Student: What is the target?

Tutor: Ubiquitinyl hydrolase 1 from Cytophagales, possibly just one domain of it.

Student: These are the sequences we start from.

Target: MNNIVEVKNLVAGYESRTLIRNLSFSIPAPTFVAIIGHNGAGKTTFFKTFQQKVAYQGQLHIKGHDLKTLPLATKQGILSYLPQRNTVSFSIKVLDLVVMGLFRKKRFFEDYTTQDYDTAAQVLAQLQLTHLQDHDFTTLSGGEQQLVWLAQLMLQDAAINLLDEPTQQLDVYYKNKVFKLLQSWVHENQKTVLCITHDLHNLTTMEGYLLNLSKPEPILEVISPDTVLENQAFLEAGRPVIL

Starting binder: SFLTKEEEKALILSPLQRLARAVFGELMDAKEDNSGDPDDPDFVAEDKALDDEIKVILRAMEWVKSQ

Here is the predicted structure of the unmutated complex.
Amino acid sequence: MNNIVEVKNLVAGYESRTLIRNLSFSIPAPTFVAIIGHNGAGKTTFFKTFQQKVAYQGQLHIKGHDLKTLPLATKQGILSYLPQRNTVSFSIKVLDLVVMGLFRKKRFFEDYTTQDYDTAAQVLAQLQLTHLQDHDFTTLSGGEQQLVWLAQLMLQDAAINLLDEPTQQLDVYYKNKVFKLLQSWVHENQKTVLCITHDLHNLTTMEGYLLNLSKPEPILEVISPDTVLENQAFLEAGRPVIL
Amino acid sequence: SFLTKEEEKALILSPLQRLARAVFGELMDAKEDNSGDPDDPDFVAEDKALDDEIKVILRAMEWVKSQ
């Protein structure tokens, strides 16, 4: 039986600085994992190792595949990534942007079909965004834009999904909505979500795990009122030791 | 020619539309690959350059639709 994610003695850094030291954990079944910690604790570096953009020591396996030997996981459709900033300065219809989630499932020169657009519209309807599907994406509020990006991510249909601060800059309504959507997606579609977030309050209603990279020996902790409170207190007490 | 003007136009425009969609997809992939510190000037400059190329492709796609 292959773990969905297996990390053993991971060491990684950037520009001669080691930011992740000897990290080990495993994810045996689809789940939500909140990646938390102070700025500089190695959260972004951690995501970059999954994206195969940073050299690392130790072992990192995704669905049984050794990441050192696997062709780009994002192009294979195994891994998706939603960046912290996803700024778009070009005009595009919401529906057209969402249907692009199927791009990697298309052969070169293969068109999007009527069914592809119907599926994209169904995801938008699920997110209560049908009324926006023919709007210019750039005219949407930040919260609406974030939901559209999540709709596109859902159409990518990757097994492991990396989200970098997906609720940053959102009001309370949209923060709650995003976390609820992620919970439903993990549970109903058997997806694994690794989510960098500073929104600890929203985690109290999530099922899954915390990984606090600011701790000396980070481990997966089950999300509960007690673990959220303890980790919040840990982060408020000080800054991480950078070795 | 055994084709109507409309049939000849479709033979030219359909491959152009598909090519533009493929290029658009590759540019969106490159934009995803350009992940980094949002405050880094090099990230911002590359992200803007990709958006500028996407604008050109989107104008081409709109032009094809208008024919």

Where is the site?

Tutor: Largely on target loops, including those bearing F90 and F109, and on helical residues such as M100, F103 and R104. All structures and binding effects here are computed, not measured. Each mutant is compared with the reference, the best design so far.

Student: Take D to W at position 51, in the binder's second helix. D51 hydrogen-bonds to target S89 and touches F90. Is the predicted effect on affinity enhancing, neutral or detrimental?

Tutor: Strongly enhancing, so this becomes the reference. W51 bonds to the target's T87 backbone and meets V88, F90 and W149. An uncharged residue probably suits these nonpolar neighbours, though the pose also shifts, rearranging contacts along the binder's first helix.

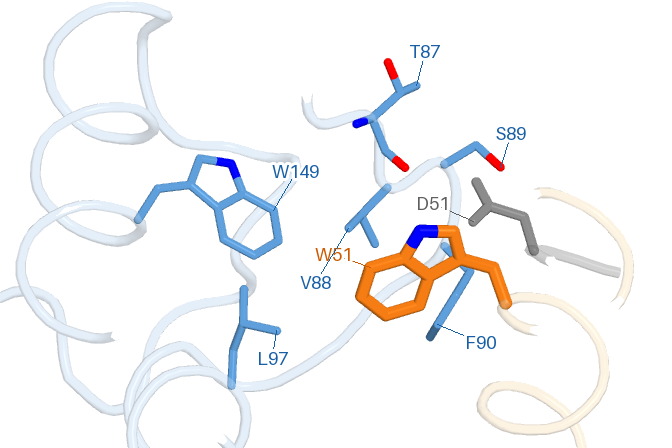
D to W at position 51 near target T87, F90 and W149, with the old side chain gray, the new one orange and target residues blue. Here and below, any dashes link polar atoms that lie close in one sampled model; the discussion ignores those that don't recur across predictions.

Student: Now R to K at position 21, in the first helix. R21 lies against target F103, K106 and Y112 and bonds to the backbones of R107, F108 and E110. Is predicted binding better?

Tutor: No, it's worse, and R21 stays. Lysine keeps the same partners, so the contacts don't readily explain it. Arginine's broad guanidinium may hold that loop's backbone better.

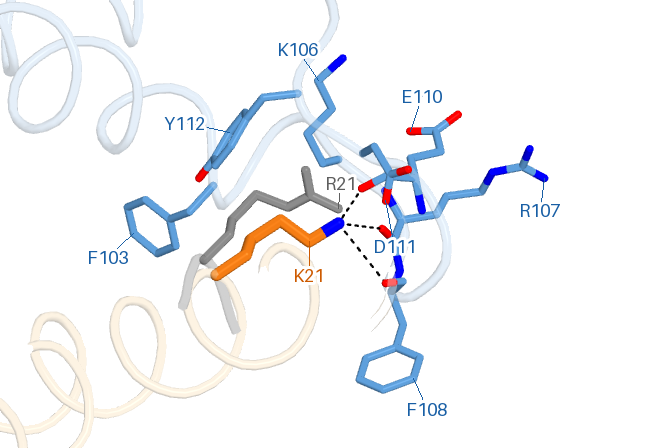
R to K at position 21, with target F103 and the K106 to Y112 loop.

Student: What verdict do the predictions give K to Q at position 31? This first-helix lysine touches target P83.

Tutor: Very unfavourable. Glutamine still touches P83, but binder D39 loses its salt bridge to target R85, and binder S35 leaves target Y81. Lysine may help position the adjoining binder loop.

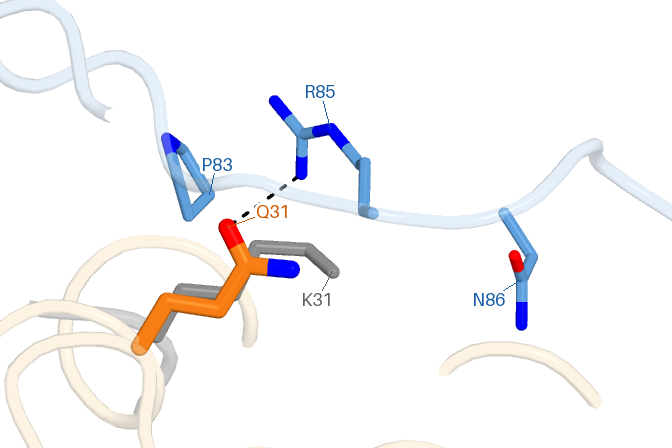
K to Q at position 31, with target P83, R85 and N86.

Student: Next door, binder E32 touches target T74 and Y81, hydrogen-bonds to T74 and forms a salt bridge with R104. Would E to D at position 32 be expected to bind less well than the reference?

Tutor: Yes, much less well. Aspartate keeps the R104 bridge but loses T74 and Y81, and binder D33 loses its bridge to target K53. Charge without reach seems insufficient.

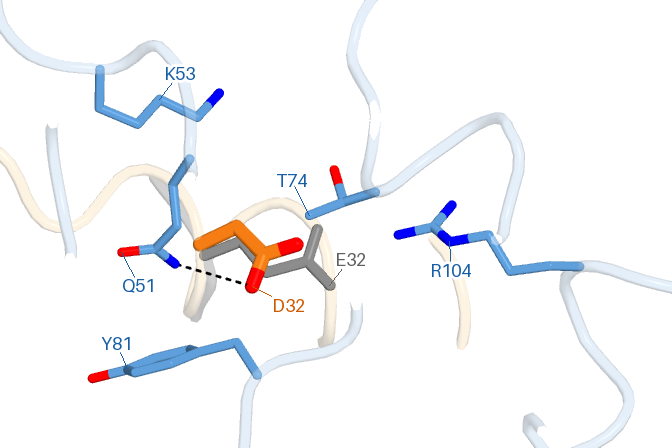
E to D at position 32, with target T74, Y81 and R104.

Student: Should F to W at position 24 count as a predicted gain of binding? F24, in the first helix, rests against target M100, F103 and Q152.

Tutor: No, it's a large loss. Tryptophan keeps those partners, adds L97 and W149, and bonds to the M100 backbone. The contacts don't explain the drop, though the larger ring may fit awkwardly.

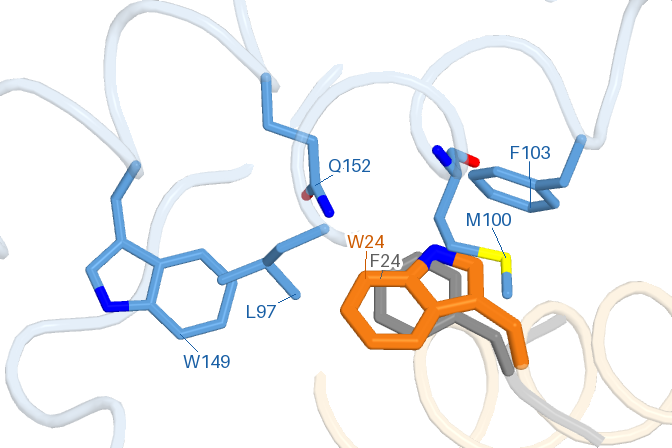
F to W at position 24, with target L97, M100, F103, W149 and Q152.

Student: How is E to Q at position 32 classified in the predictions? The reference still has glutamate against target T74, Y81 and R104.

Tutor: Detrimental. Glutamine retains T74 and Y81 but cannot form the R104 salt bridge. Together with aspartate, this suggests that both length and charge matter, with shortening the costlier change.

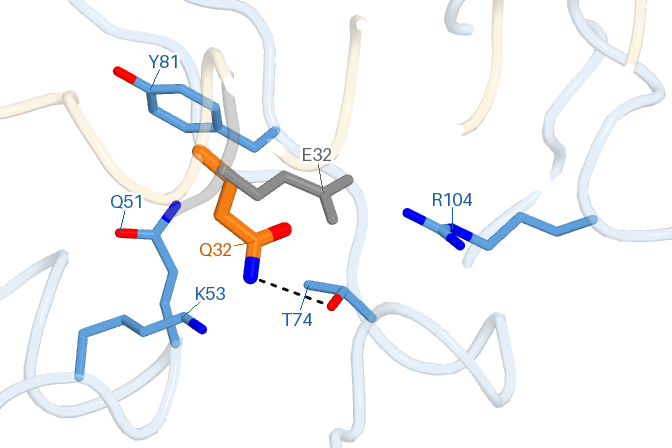
E to Q at position 32, with target T74, Y81 and R104.

Student: Is modelled binding better after E replaces the arginine that holds the target's R107, F108 and E110 backbones, R to E at position 21?

Tutor: No, far worse. The mutant cannot be placed reliably, so its contacts are unknown. Presumably an acid, lacking hydrogen-bond donors, is unsuited to backbone carbonyls and the nearby acidic target residues.

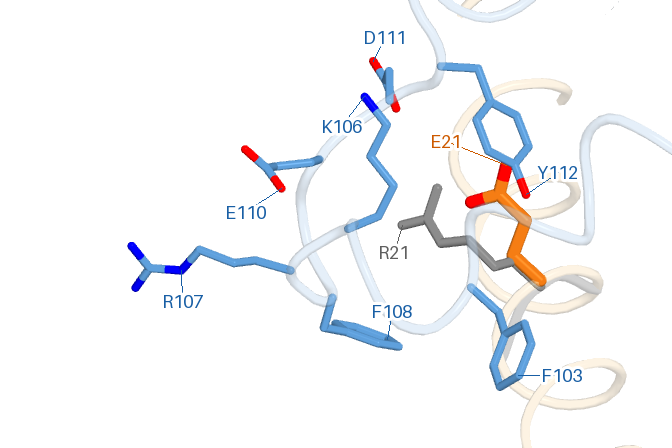
R to E at position 21, laid onto the reference pose beside target F103 and K106 to Y112.

Student: And the predicted verdict on K to R at position 31, where lysine touches target P83?

Tutor: Very unfavourable. Arginine bonds to target N86 instead, while binder D39 loses target R85 and binder W51 loses its bond to target T87. Positive charge alone apparently cannot substitute for lysine's shape.

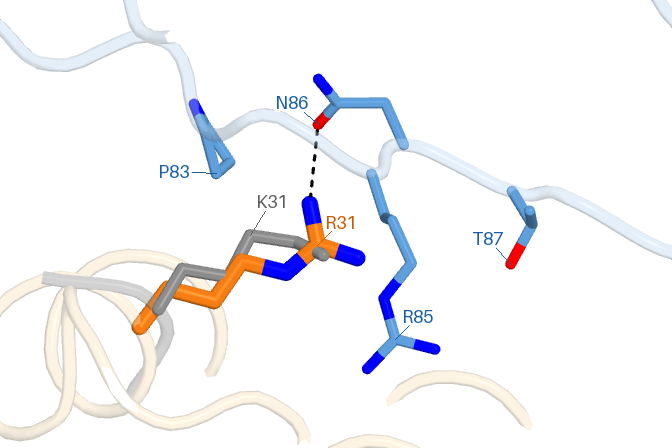
K to R at position 31, with target P83, R85, N86 and T87.

Student: In the binder's loop, G36 only grazes target T44, K48 and Y81. Would G to D at position 36 be expected to bind less well?

Tutor: No, better, and it joins W51 in the reference. D36 touches T44 and forms a salt bridge with K48, while binder D33 gains a backbone bond to that lysine. Supplying an opposite charge is the likely benefit.

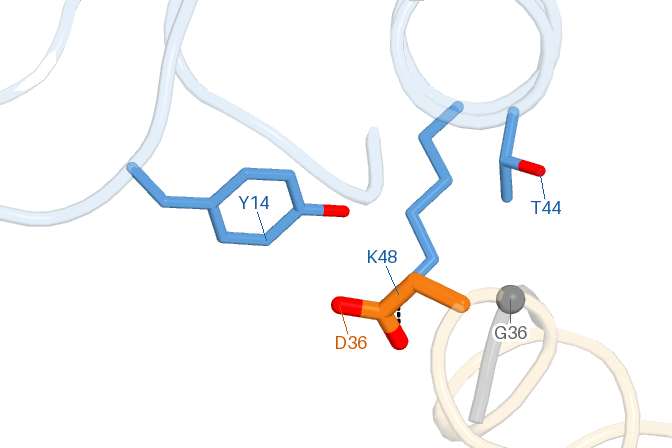
G to D at position 36, with target Y14, T44 and K48.

Student: Is D to M at position 36 a predicted gain, given that aspartate touches target T44 and pairs with K48?

Tutor: No, it loses binding, so D36 stays. Methionine touches target Y14, T44 and K48, but this nonpolar contact apparently cannot make up for the salt bridge.

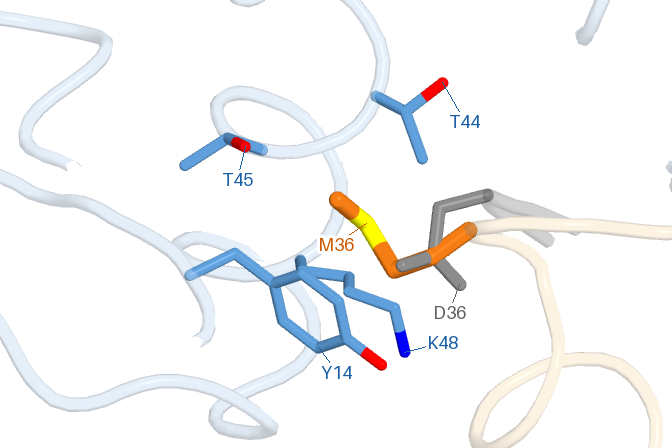
D to M at position 36, with target Y14, T44, T45 and K48.

Student: Classify the computed effect of N to L at position 34. N34, at the end of the first helix, just brushes target K48.

Tutor: Strongly detrimental. L34 bonds to K48 through its backbone, while binder D33 loses its own such bond. The leucine side chain finds no partner, so it may add greasy surface for no return.

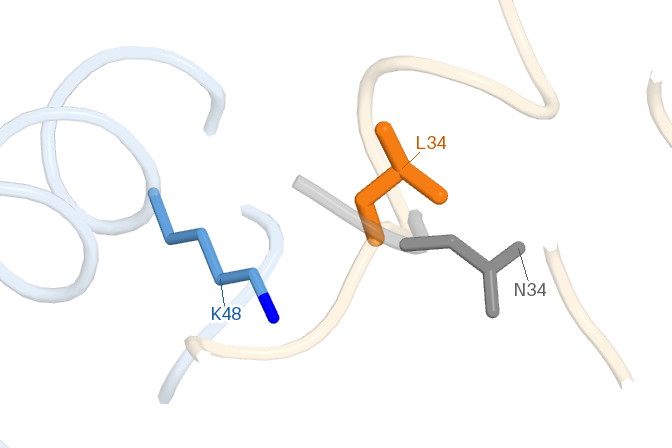
N to L at position 34, with target K48.

Student: In the current reference, binder K31 touches target P83 and bonds to the R85 backbone. Is predicted binding better with K to F at position 31?

Tutor: No, far worse. The ring meets target Y81 and P83, and its backbone bonds to K53, but the R85 bond goes. The pose shifts, and binder E32 loses target Q51 and Y81. As with glutamine and arginine, neighbouring contacts suffer, suggesting that lysine supports the local arrangement.

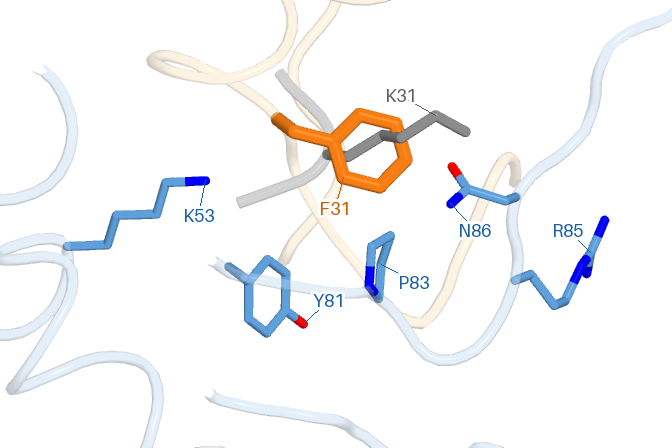
K to F at position 31, with target K53, Y81, P83, R85 and N86.

Student: What is the predicted verdict on M to I at position 28? This first-helix methionine touches target P83 and F103.

Tutor: Unfavourable. Isoleucine keeps both partners, while the distant bond from binder S14 to target D111 disappears. The cause is unclear, but a branched side chain may adapt less well than flexible methionine.

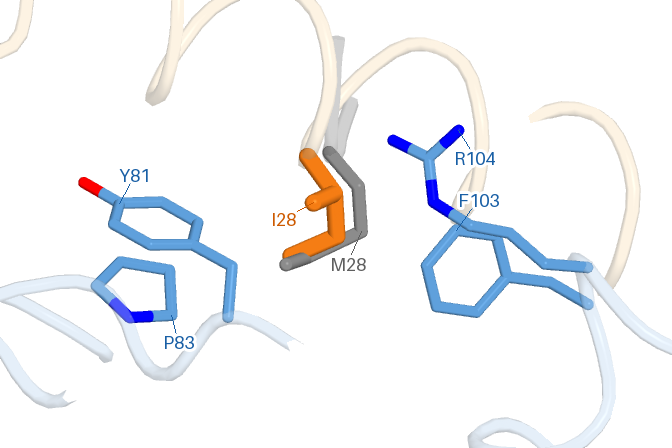
M to I at position 28, with target Y81, P83, F103 and R104.

Student: With methionine still against target P83 and F103, would M to F at position 28 be expected to bind less well?

Tutor: Yes, much less well, and no trustworthy pose emerges. Like isoleucine, a rigid ring may fit poorly where a slender chain works, but there are no contacts to confirm that.

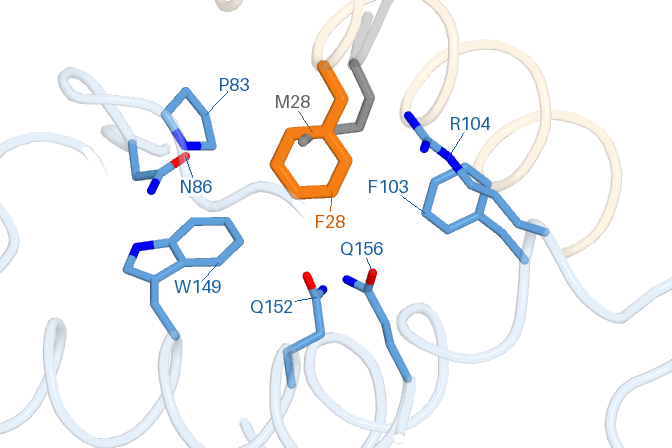
M to F at position 28, with target residues including P83, F103 and W149.

Student: Binder W51 bonds to the target's T87 backbone and touches V88, F90 and W149. Is W to Q at position 51 a predicted gain?

Tutor: Yes, it gains binding and is kept. Glutamine retains T87, V88 and F90 and bonds to both the backbone and side chain of S89. Binder F24 now reaches target F90, L97 and W149, perhaps because the bulky ring has gone. Tryptophan's earlier gain therefore may have owed more to reaching T87 and shedding a charge than to aromaticity.

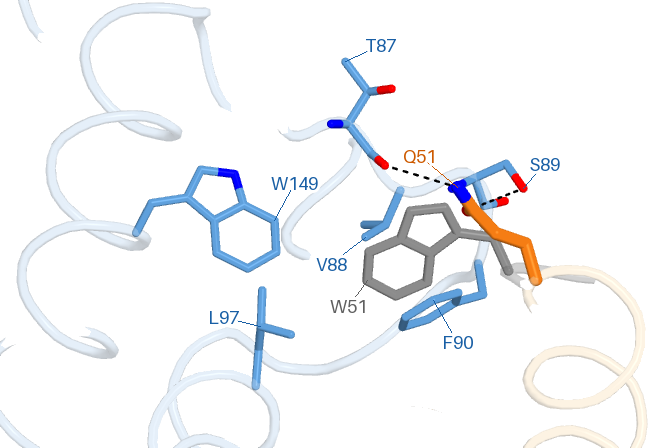
W to Q at position 51, with target T87 to F90, L97 and W149.

Student: Which design is best overall?

Tutor: That one, predicted to bind far better than the start, with a confidently modelled interface. It differs by two replacements, G to D at position 36 and D to Q at position 51.

Final binder: SFLTKEEEKALILSPLQRLARAVFGELMDAKEDNSDDPDDPDFVAEDKALQDEIKVILRAMEWVKSQ

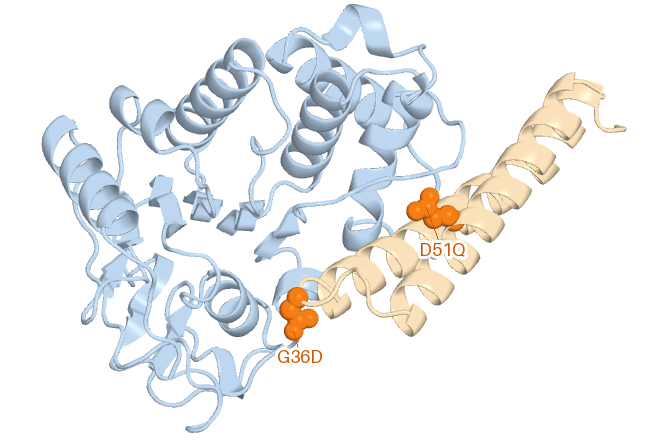
The final complex, with the target pale blue, the binder pale orange and the changed side chains as orange spheres.

Student: So what does this target want from a binder?

Tutor: The predictions favor a nonpolar centre with polar anchors around it. Binder F24 sits among target F90, L97, M100, F103 and W149, with flexible M28 on F103. Binder I54, K55 and L58 also cover F90, though they were never varied.

Around that centre, they favor arginine at binder position 21 for the target's R107, F108 and E110 backbones, lysine at 31 near T87, glutamate at 32 for R104, aspartate at 36 for K48, and glutamine at 51 for T87 and S89.

They disfavor extra bulk at 24, the branched or aromatic replacements tried at 28, leucine at 34, and removing or reversing charge at the anchors. Even keeping the charge at 21, 31 or 32 is not enough when the side chain's length or shape changes.